Nanobody edits against ribosomal protein L7A

The site on large subunit ribosomal protein L7A from Eubacteriaceae posed a mixed chemical problem: a binder had to cover hydrophobic strand residues while accommodating the charged side chains and loops around them.

Target sequence: MLNKLGCSKNRVVGFKQTRKAIQEGRAKVVFLAKDVEKNLLEKIEELCKINNVELIYITTMKELGKACNIDVKAACAALIYDK

Starting nanobody sequence: QVQLQESGGGLVQAGGSLRLSCAASGSISSKKAVGWYRQAPGKQREFVAISFKDLEIYAGSVKGRFTISRDNAKNTVYLQMNSLEPEDTAVYYCNVQKGRDSYWGQGTQVTVSA

Computed backbone of the complex, before any changes:
Amino acid sequence: MLNKLGCSKNRVVGFKQTRKAIQEGRAKVVFLAKDVEKNLLEKIEELCKINNVELIYITTMKELGKACNIDVKAACAALIYDK
Amino acid sequence: QVQLQESGGGLVQAGGSLRLSCAASGSISSKKAVGWYRQAPGKQREFVAISFKDLEIYAGSVKGRFTISRDNAKNTVYLQMNSLEPEDTAVYYCNVQKGRDSYWGQGTQVTVSA
Repeated sequence: MLNKLGCSKNRVVGFKQTRKAIQEGRAKVVFLAKDVEKNLLEKIEELCKINNVELIYITTMKELGKACNIDVKAACAALIYDK
Repeated sequence: QVQLQESGGGLVQAGGSLRLSCAASGSISSKKAVGWYRQAPGKQREFVAISFKDLEIYAGSVKGRFTISRDNAKNTVYLQMNSLEPEDTAVYYCNVQKGRDSYWGQGTQVTVSA
């Protein structure tokens, strides 16, 4: 079974790309690391609430980066709808 | 408010299989995400698997070998672990999320010998 979050064509990574996906209605579900700065955490939470996007928390940015199959930490990521 | 208890850990030879279970004291049908994490001696706790609605997400190191599942009627989460290797040796923790709140079990030891 393919890990959709680990496949770059099925997701975006990082605050700017995640925010854009949410605002454009492309985000199916958002993942947010709990160890991010409080202001960033609240911004993503509010964006998801306003746009009715499902939100899942991951314990740390390191773990989210590994789930996305990248060599760096990730503060947030979104799975995007198939076209 | 949710209490979690893992079971099914133990000693197994490399190449073997184990199935972990996590019993919840309350309904997990009202929870958004359920998952498994693990912590090896001297290492940070790491993500293993998460189940959320129709999605299943795995760490790259366990993809194709481990399967998360849940039975909401029984308030139980499972982790089927196949093709175990010594590097899978760790304490495995069950996790349930409700909003920002996380509920953790006490952990179950899995030891994989060569």

All structures were modelled, and the effects on binding were predicted from them, not measured. Numbering runs sequentially along each chain and follows no antibody scheme.

At the start, the binder's CDR2 lay across target Val29, Phe31 and Ile56, its CDR3 met target Lys34, Glu45 and Tyr57, and its framework touched target Thr59 and Glu63. Each candidate was made by editing the incumbent, the best nanobody so far.

The first candidate had tryptophan in place of Phe52 and valine in place of Arg100, and was predicted to bind about as well as the incumbent. The larger ring added target Lys28 to its neighbours, while valine gave up the salt bridge to target Glu45. The pose shifted and other polar contacts came and went, so gains and losses may have cancelled.

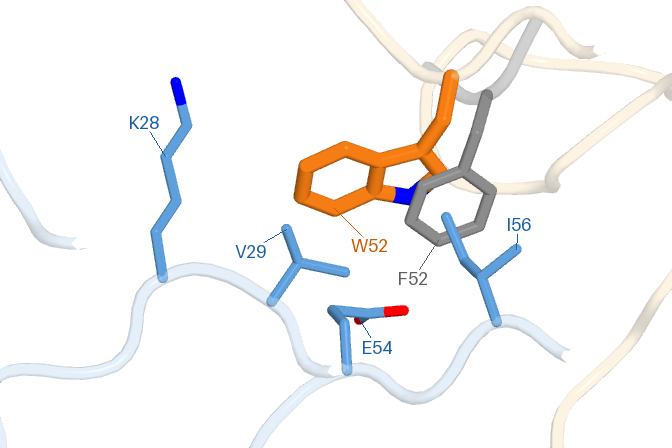
Tryptophan in place of Phe52, with the old side chain gray, the new one orange, and target Lys28, Val29, Glu54 and Ile56 blue. These views use one predicted model apiece and draw its polar contacts as dashes; the description keeps to bonds found in a majority of the models.

With methionine in place of Phe52 and phenylalanine in place of Gly99, predicted binding became weaker. Phe52 had rested on target Val29, Glu54 and Ile56, and Gly99 had grazed target Tyr57. The candidate could not be placed reliably, leaving the cause unresolved.

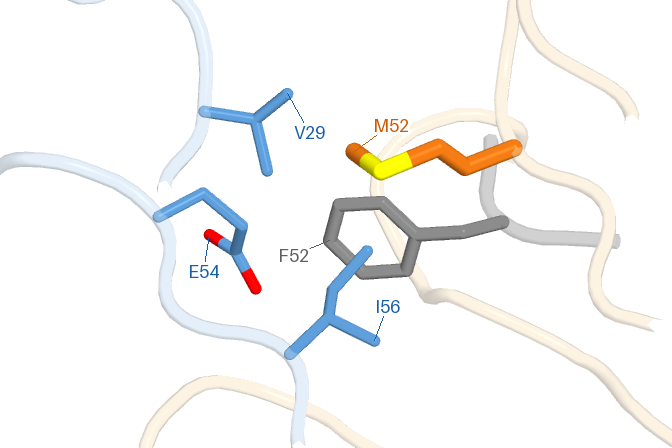
Methionine in place of Phe52, with target Val29, Glu54 and Ile56.

In a word, the prediction for leucine in place of Glu56 was neutral. The glutamate had no steady partner, and leucine only brushed target Met1, Leu2 and Asn3. Framework hydrogen bonds to target Thr59 and Glu63 disappeared without evident net cost.

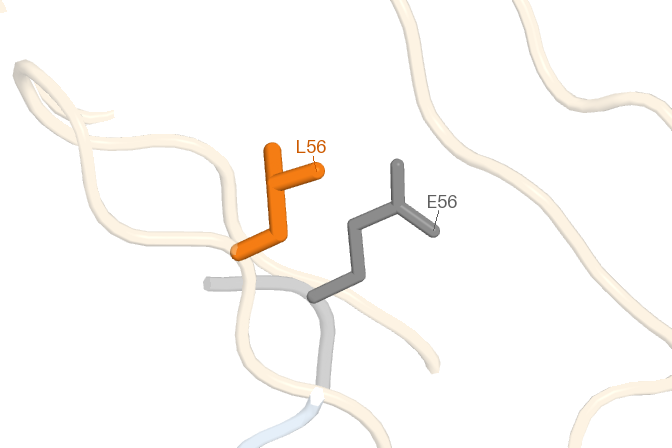
Leucine in place of Glu56, with no target residue near enough to draw.

Against the incumbent, isoleucine in place of Tyr58 was predicted to leave binding essentially unchanged. A glancing contact with target Asn3 gave way to packing against target Leu2, apparently too modest a hydrophobic gain to matter.

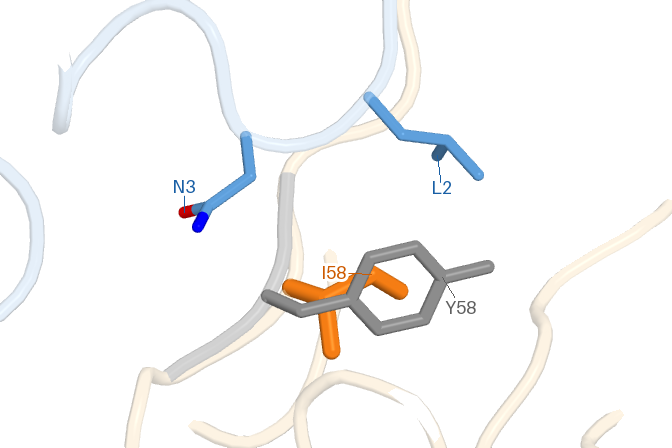
Isoleucine in place of Tyr58, with target Leu2 and Asn3.

Once it carried leucine in place of Glu56 and aspartate in place of Ser102, the nanobody was predicted to bind more tightly, and it became the incumbent. In CDR3, serine's hydrogen bond to target Lys34 became a salt bridge, while Leu56 only skimmed target Asn3. Since the leucine alone had been neutral, pairing a carboxylate with the lysine was the likelier source of the gain.

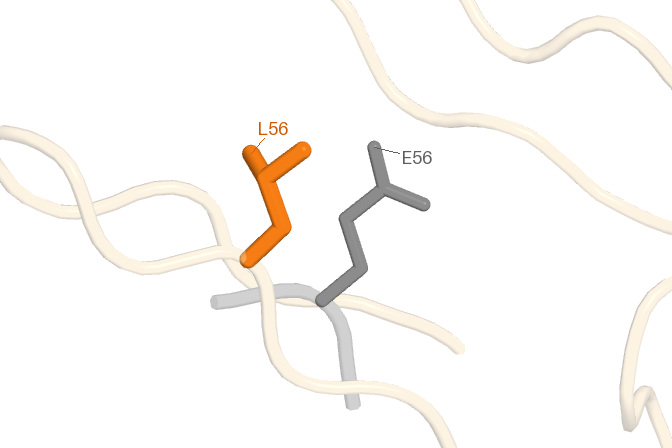
Leucine in place of Glu56, with no target residue within drawing distance.

The computed verdict on asparagine in place of Lys32 and proline in place of Ala33 was neutral. In CDR1, position 32 had no lasting target contact before or after, and proline lay against target Ile56 as alanine had. Neither edit was kept.

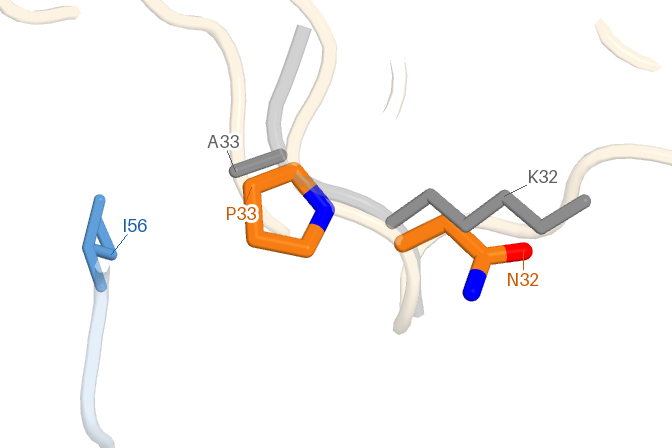
Proline in place of Ala33 and asparagine in place of Lys32, with target Ile56.

Asparagine in place of Tyr58 was predicted to make a better binder than the incumbent, and was carried forward. Where tyrosine had hardly reached target Asn3, asparagine packed against target Leu2 and formed backbone-to-backbone hydrogen bonds with target Asn3 and Leu5. Binder Leu56 also bonded to that Asn3, and binder Ala59 and Gly60 engaged target Ala67. The edit probably let CDR2 settle alongside the target's N-terminal loop, satisfying main-chain polar groups on both sides.

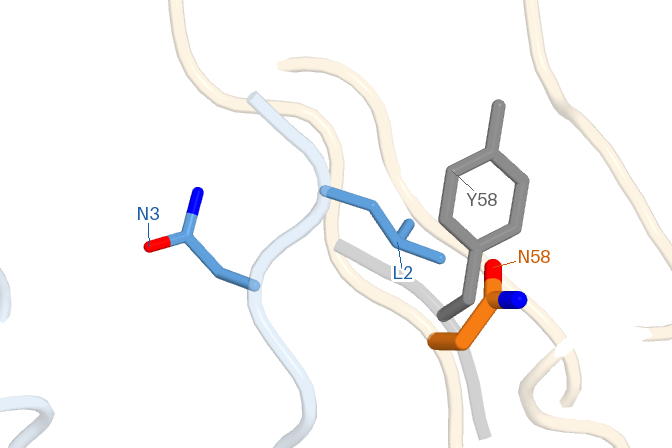
Asparagine in place of Tyr58, with target Leu2 and Asn3.

With isoleucine in place of Leu55 and valine in place of Ile57, modelled binding became weaker. Position 55 kept target Val29 but lost target Lys28. Position 57 kept target Phe31 and traded target Leu79 for Asn3 and Leu5. Both edits preserved hydrophobic character, suggesting a problem of shape, though neither could be singled out.

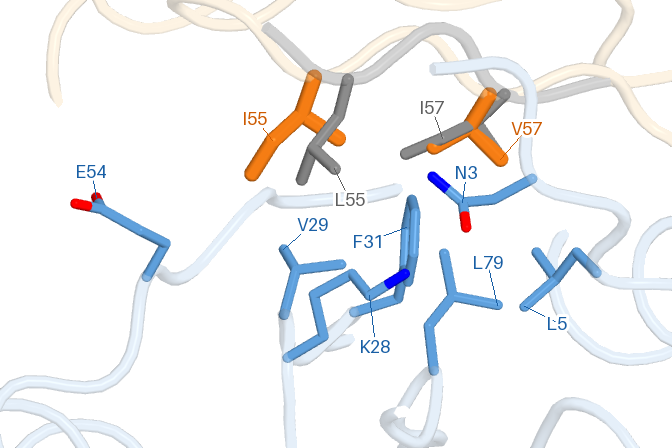
Valine in place of Ile57 and isoleucine in place of Leu55, with target residues including Leu5, Lys28, Val29, Phe31 and Leu79.

For methionine in place of Val34 and valine in place of Ile57, the one-word prediction was better, and both entered the incumbent. Val57 now held target Phe31 and Leu79 while adding Asn3 and Leu5, and binder Tyr37 and Arg45 gained contacts with target Thr59. Position 34 in CDR1 had no steady target contact in either form, but an indirect effect of methionine was possible, so the credit belonged to the pair.

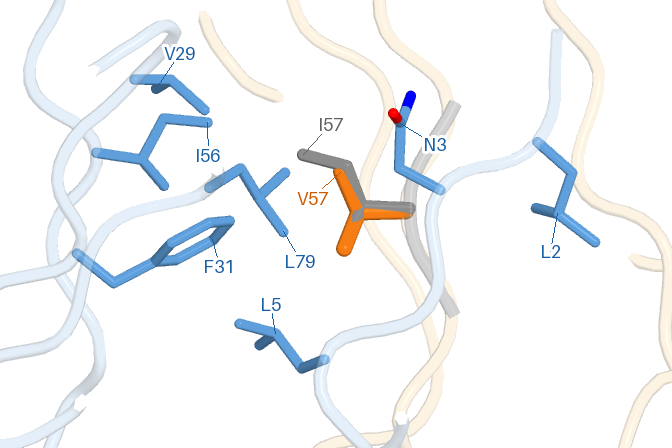
Valine in place of Ile57, with target residues including Asn3, Leu5, Phe31 and Leu79.

Against this incumbent, phenylalanine in place of both Leu55 and Gln97 was predicted to give a far poorer binder. Leu55 had lain on target Lys28 and Val29, and Gln97 had hydrogen-bonded to the backbone of target Tyr57. A phenyl side chain cannot make that bond, but no dependable pose emerged to show which edit mattered.

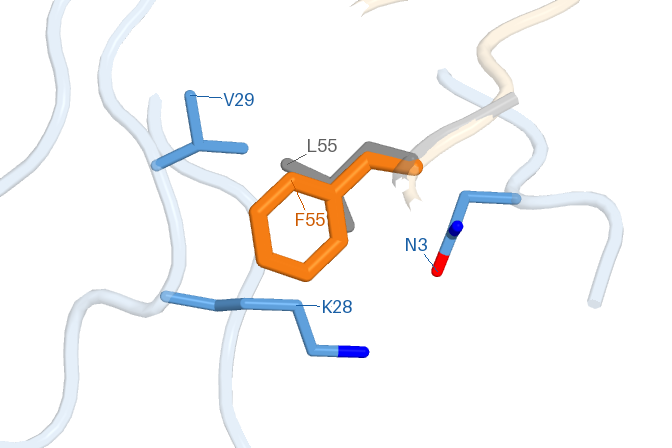
Phenylalanine in place of Leu55, laid onto the earlier pose, with target Asn3, Lys28 and Val29.

Once glutamine stood in place of Leu56 and tyrosine in place of Asn58, predicted binding became far weaker. The backbone-to-backbone bonds with target Asn3 and Leu5 vanished, although Tyr58 still packed against and bonded to that Asn3. Framework contacts with target Thr59 and Lys66 also fell away, suggesting that disturbing this pairing unsettled the wider interface.

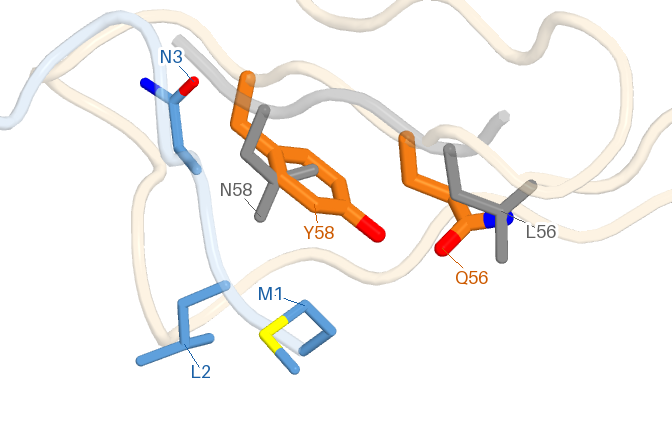
Tyrosine in place of Asn58 and glutamine in place of Leu56, with target Met1, Leu2 and Asn3.

Histidine in place of Arg100 was, in a word, worse in the prediction. Histidine retained contact with target Lys34 and Tyr57, but lost target Leu41 and reduced the salt bridge with target Glu45 to a hydrogen bond. Arginine's reach and positive charge seemed to suit this helix better than a short, mostly neutral ring.

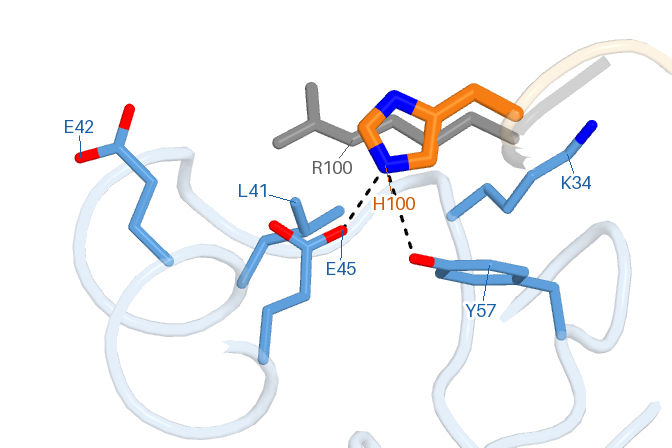
Histidine in place of Arg100, with target Lys34, Leu41, Glu42, Glu45 and Tyr57.

Phenylalanine in place of Gly99 was expected to leave binding level with the incumbent's, and was not kept. Glycine had grazed target Tyr57, and the ring only brushed that residue and target Glu45, apparently burying little of its bulk.

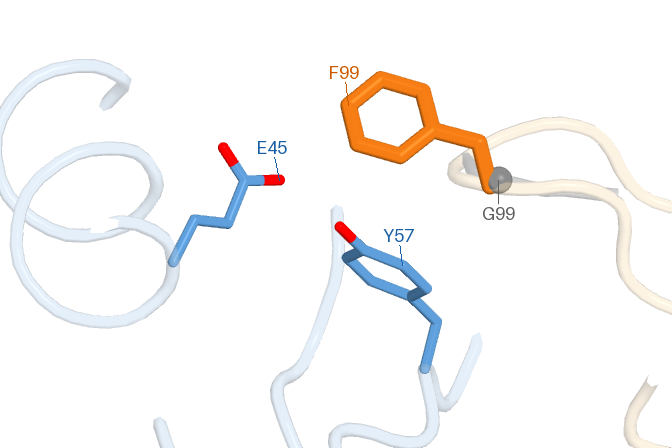
Phenylalanine in place of Gly99, with target Glu45 and Tyr57.

With histidine in place of Lys53 and phenylalanine in place of Gln97, computed binding became far weaker. The edits removed side chains that had made a salt bridge to target Glu54 and a hydrogen bond to the backbone of target Tyr57. No trustworthy pose was found. Both candidates carrying Phe97 had now fared badly, casting suspicion on it without isolating it.

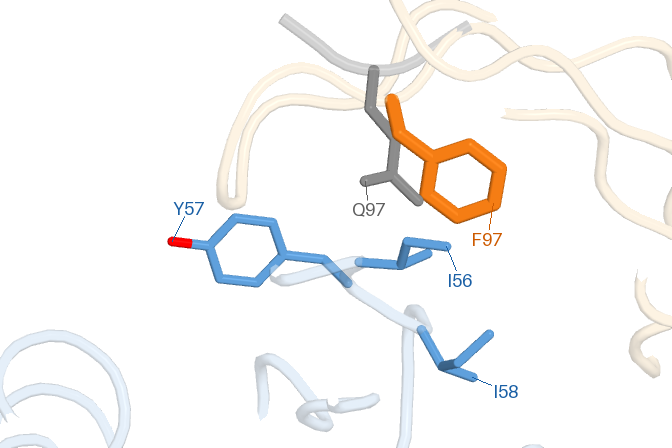
Phenylalanine in place of Gln97, laid onto the earlier pose, with target Ile56, Tyr57 and Ile58.

The predicted verdict on glycine in place of Val57 was far worse. Valine had nestled among target Asn3, Leu5, Phe31 and Leu79, whereas glycine scarcely touched the first of these. Removing the side chain presumably left a hydrophobic hollow unfilled, and hydrogen bonds from binder Tyr37 and Leu56 were lost too.

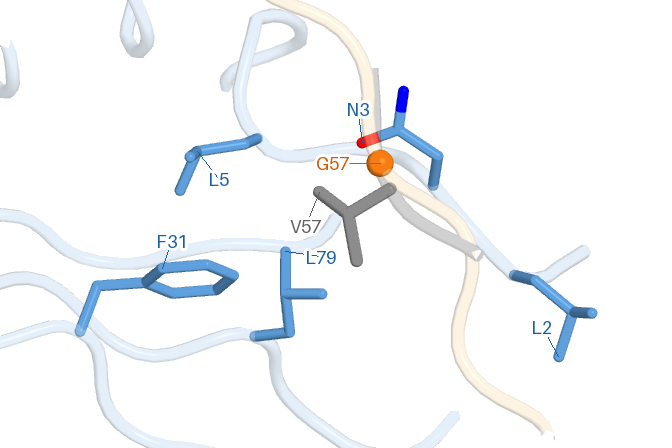
Glycine in place of Val57, with target Leu2, Asn3, Leu5, Phe31 and Leu79.

Compared with the incumbent, valine in place of Leu55 and serine in place of Asp102 were predicted to give a poorer binder. The shorter valine lost target Lys28 and only skimmed target Asn3 and Val29, while the salt bridge to target Lys34 reverted to a hydrogen bond. Either loss could have contributed.

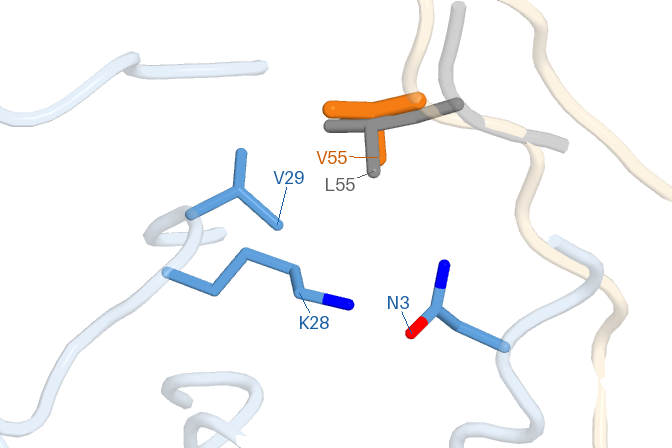
Valine in place of Leu55, with target Asn3, Lys28 and Val29.

Once phenylalanine was introduced in place of Asn58 and isoleucine in place of Arg100, expected binding became far weaker. Phe58 kept the main-chain bonds to target Asn3 and Leu5, so these did not strictly require asparagine. Ile100 still met target Leu41 and Tyr57 but offered no charge to target Glu45. That loss, along with lost framework contacts to target Thr59, may have mattered, though the edits were not tested separately.

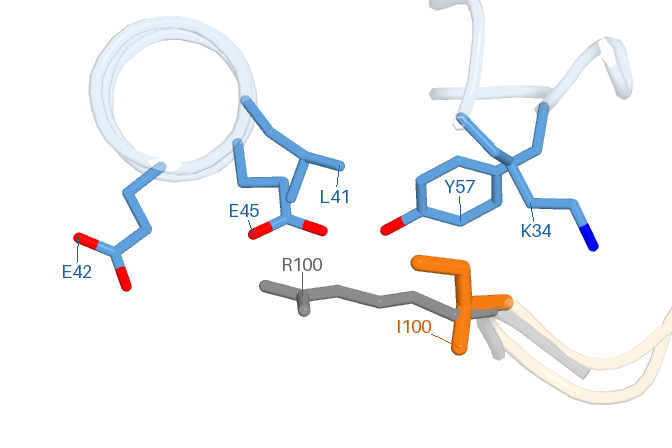
Isoleucine in place of Arg100, with target Lys34, Leu41, Glu42, Glu45 and Tyr57.

Leucine in place of Val57 with isoleucine in place of Ala59 was, in short, predicted to be far worse. Leu57 lost target Leu79, while Ile59 stayed on target Ala67. Framework contacts rearranged, bringing binder Glu46 near the like charge of target Glu63. The combined bulk may have altered how the nanobody sat.

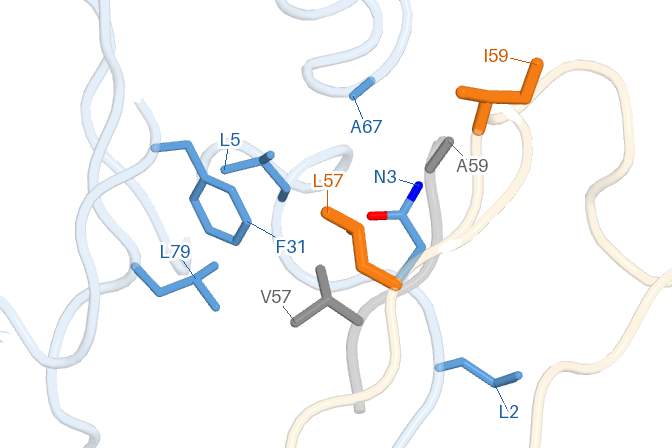
Leucine in place of Val57 and isoleucine in place of Ala59, with target residues including Leu5, Phe31, Ala67 and Leu79.

Against the incumbent, phenylalanine in place of Val57 was predicted to leave a far poorer binder. The ring reached target Val29 and Ile56 but left target Leu5. Binder Ile50 lost its packing against target Ile56, and binder Tyr37 and Leu56 lost hydrogen bonds. The ring seemed to gain its contacts at the expense of other residues.

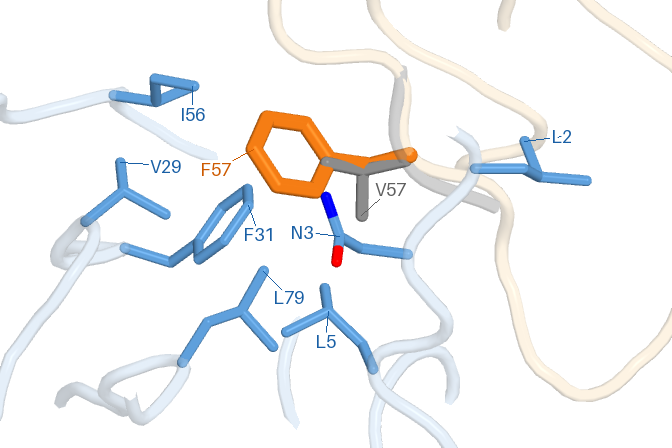
Phenylalanine in place of Val57, with target residues including Leu5, Val29, Phe31, Ile56 and Leu79.

The best design overall carried methionine in place of Val34, leucine in place of Glu56, valine in place of Ile57, asparagine in place of Tyr58 and aspartate in place of Ser102. It was predicted to bind far better than the start, with a confidently modelled interface.

Final sequence: QVQLQESGGGLVQAGGSLRLSCAASGSISSKKAMGWYRQAPGKQREFVAISFKDLLVNAGSVKGRFTISRDNAKNTVYLQMNSLEPEDTAVYYCNVQKGRDDYWGQGTQVTVSA

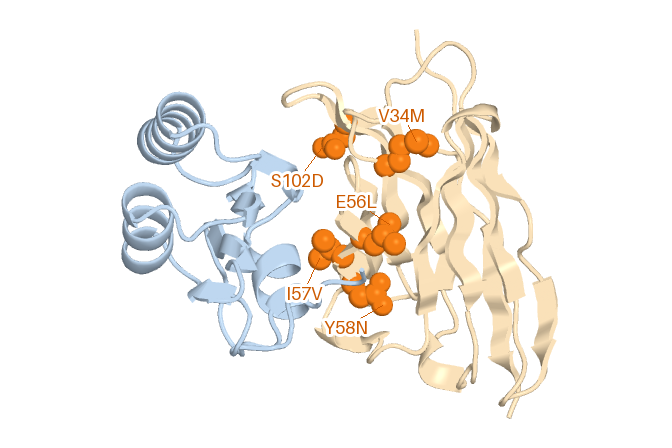
The whole final complex, with the target pale blue, the binder pale orange and the side chains that differ from the start as orange spheres.

The predictions favored a CDR2 whose Leu56 and Asn58 paired their backbones with the target's N-terminal loop. Between them, binder position 57 wanted a compact, branched hydrophobe against target Leu5, Phe31 and Leu79: valine served, while glycine and phenylalanine were strongly disfavored. Around this centre, the predictions favored complementary charges, with binder Arg100 facing target Glu45 and binder Asp102 facing target Lys34.

Less certainly, because the evidence came from paired edits, they favored keeping binder Leu55 on target Lys28 and Val29, binder Lys53 by target Glu54, and polar binder Gln97 at the backbone of target Tyr57. Hydrophobic additions that only grazed the target brought no predicted gain. The changes to avoid were those that emptied or overfilled binder position 57, removed the charge at binder position 100, or disturbed the CDR2 backbone pairing and the framework's seat on target Thr59, Glu63 and Lys66.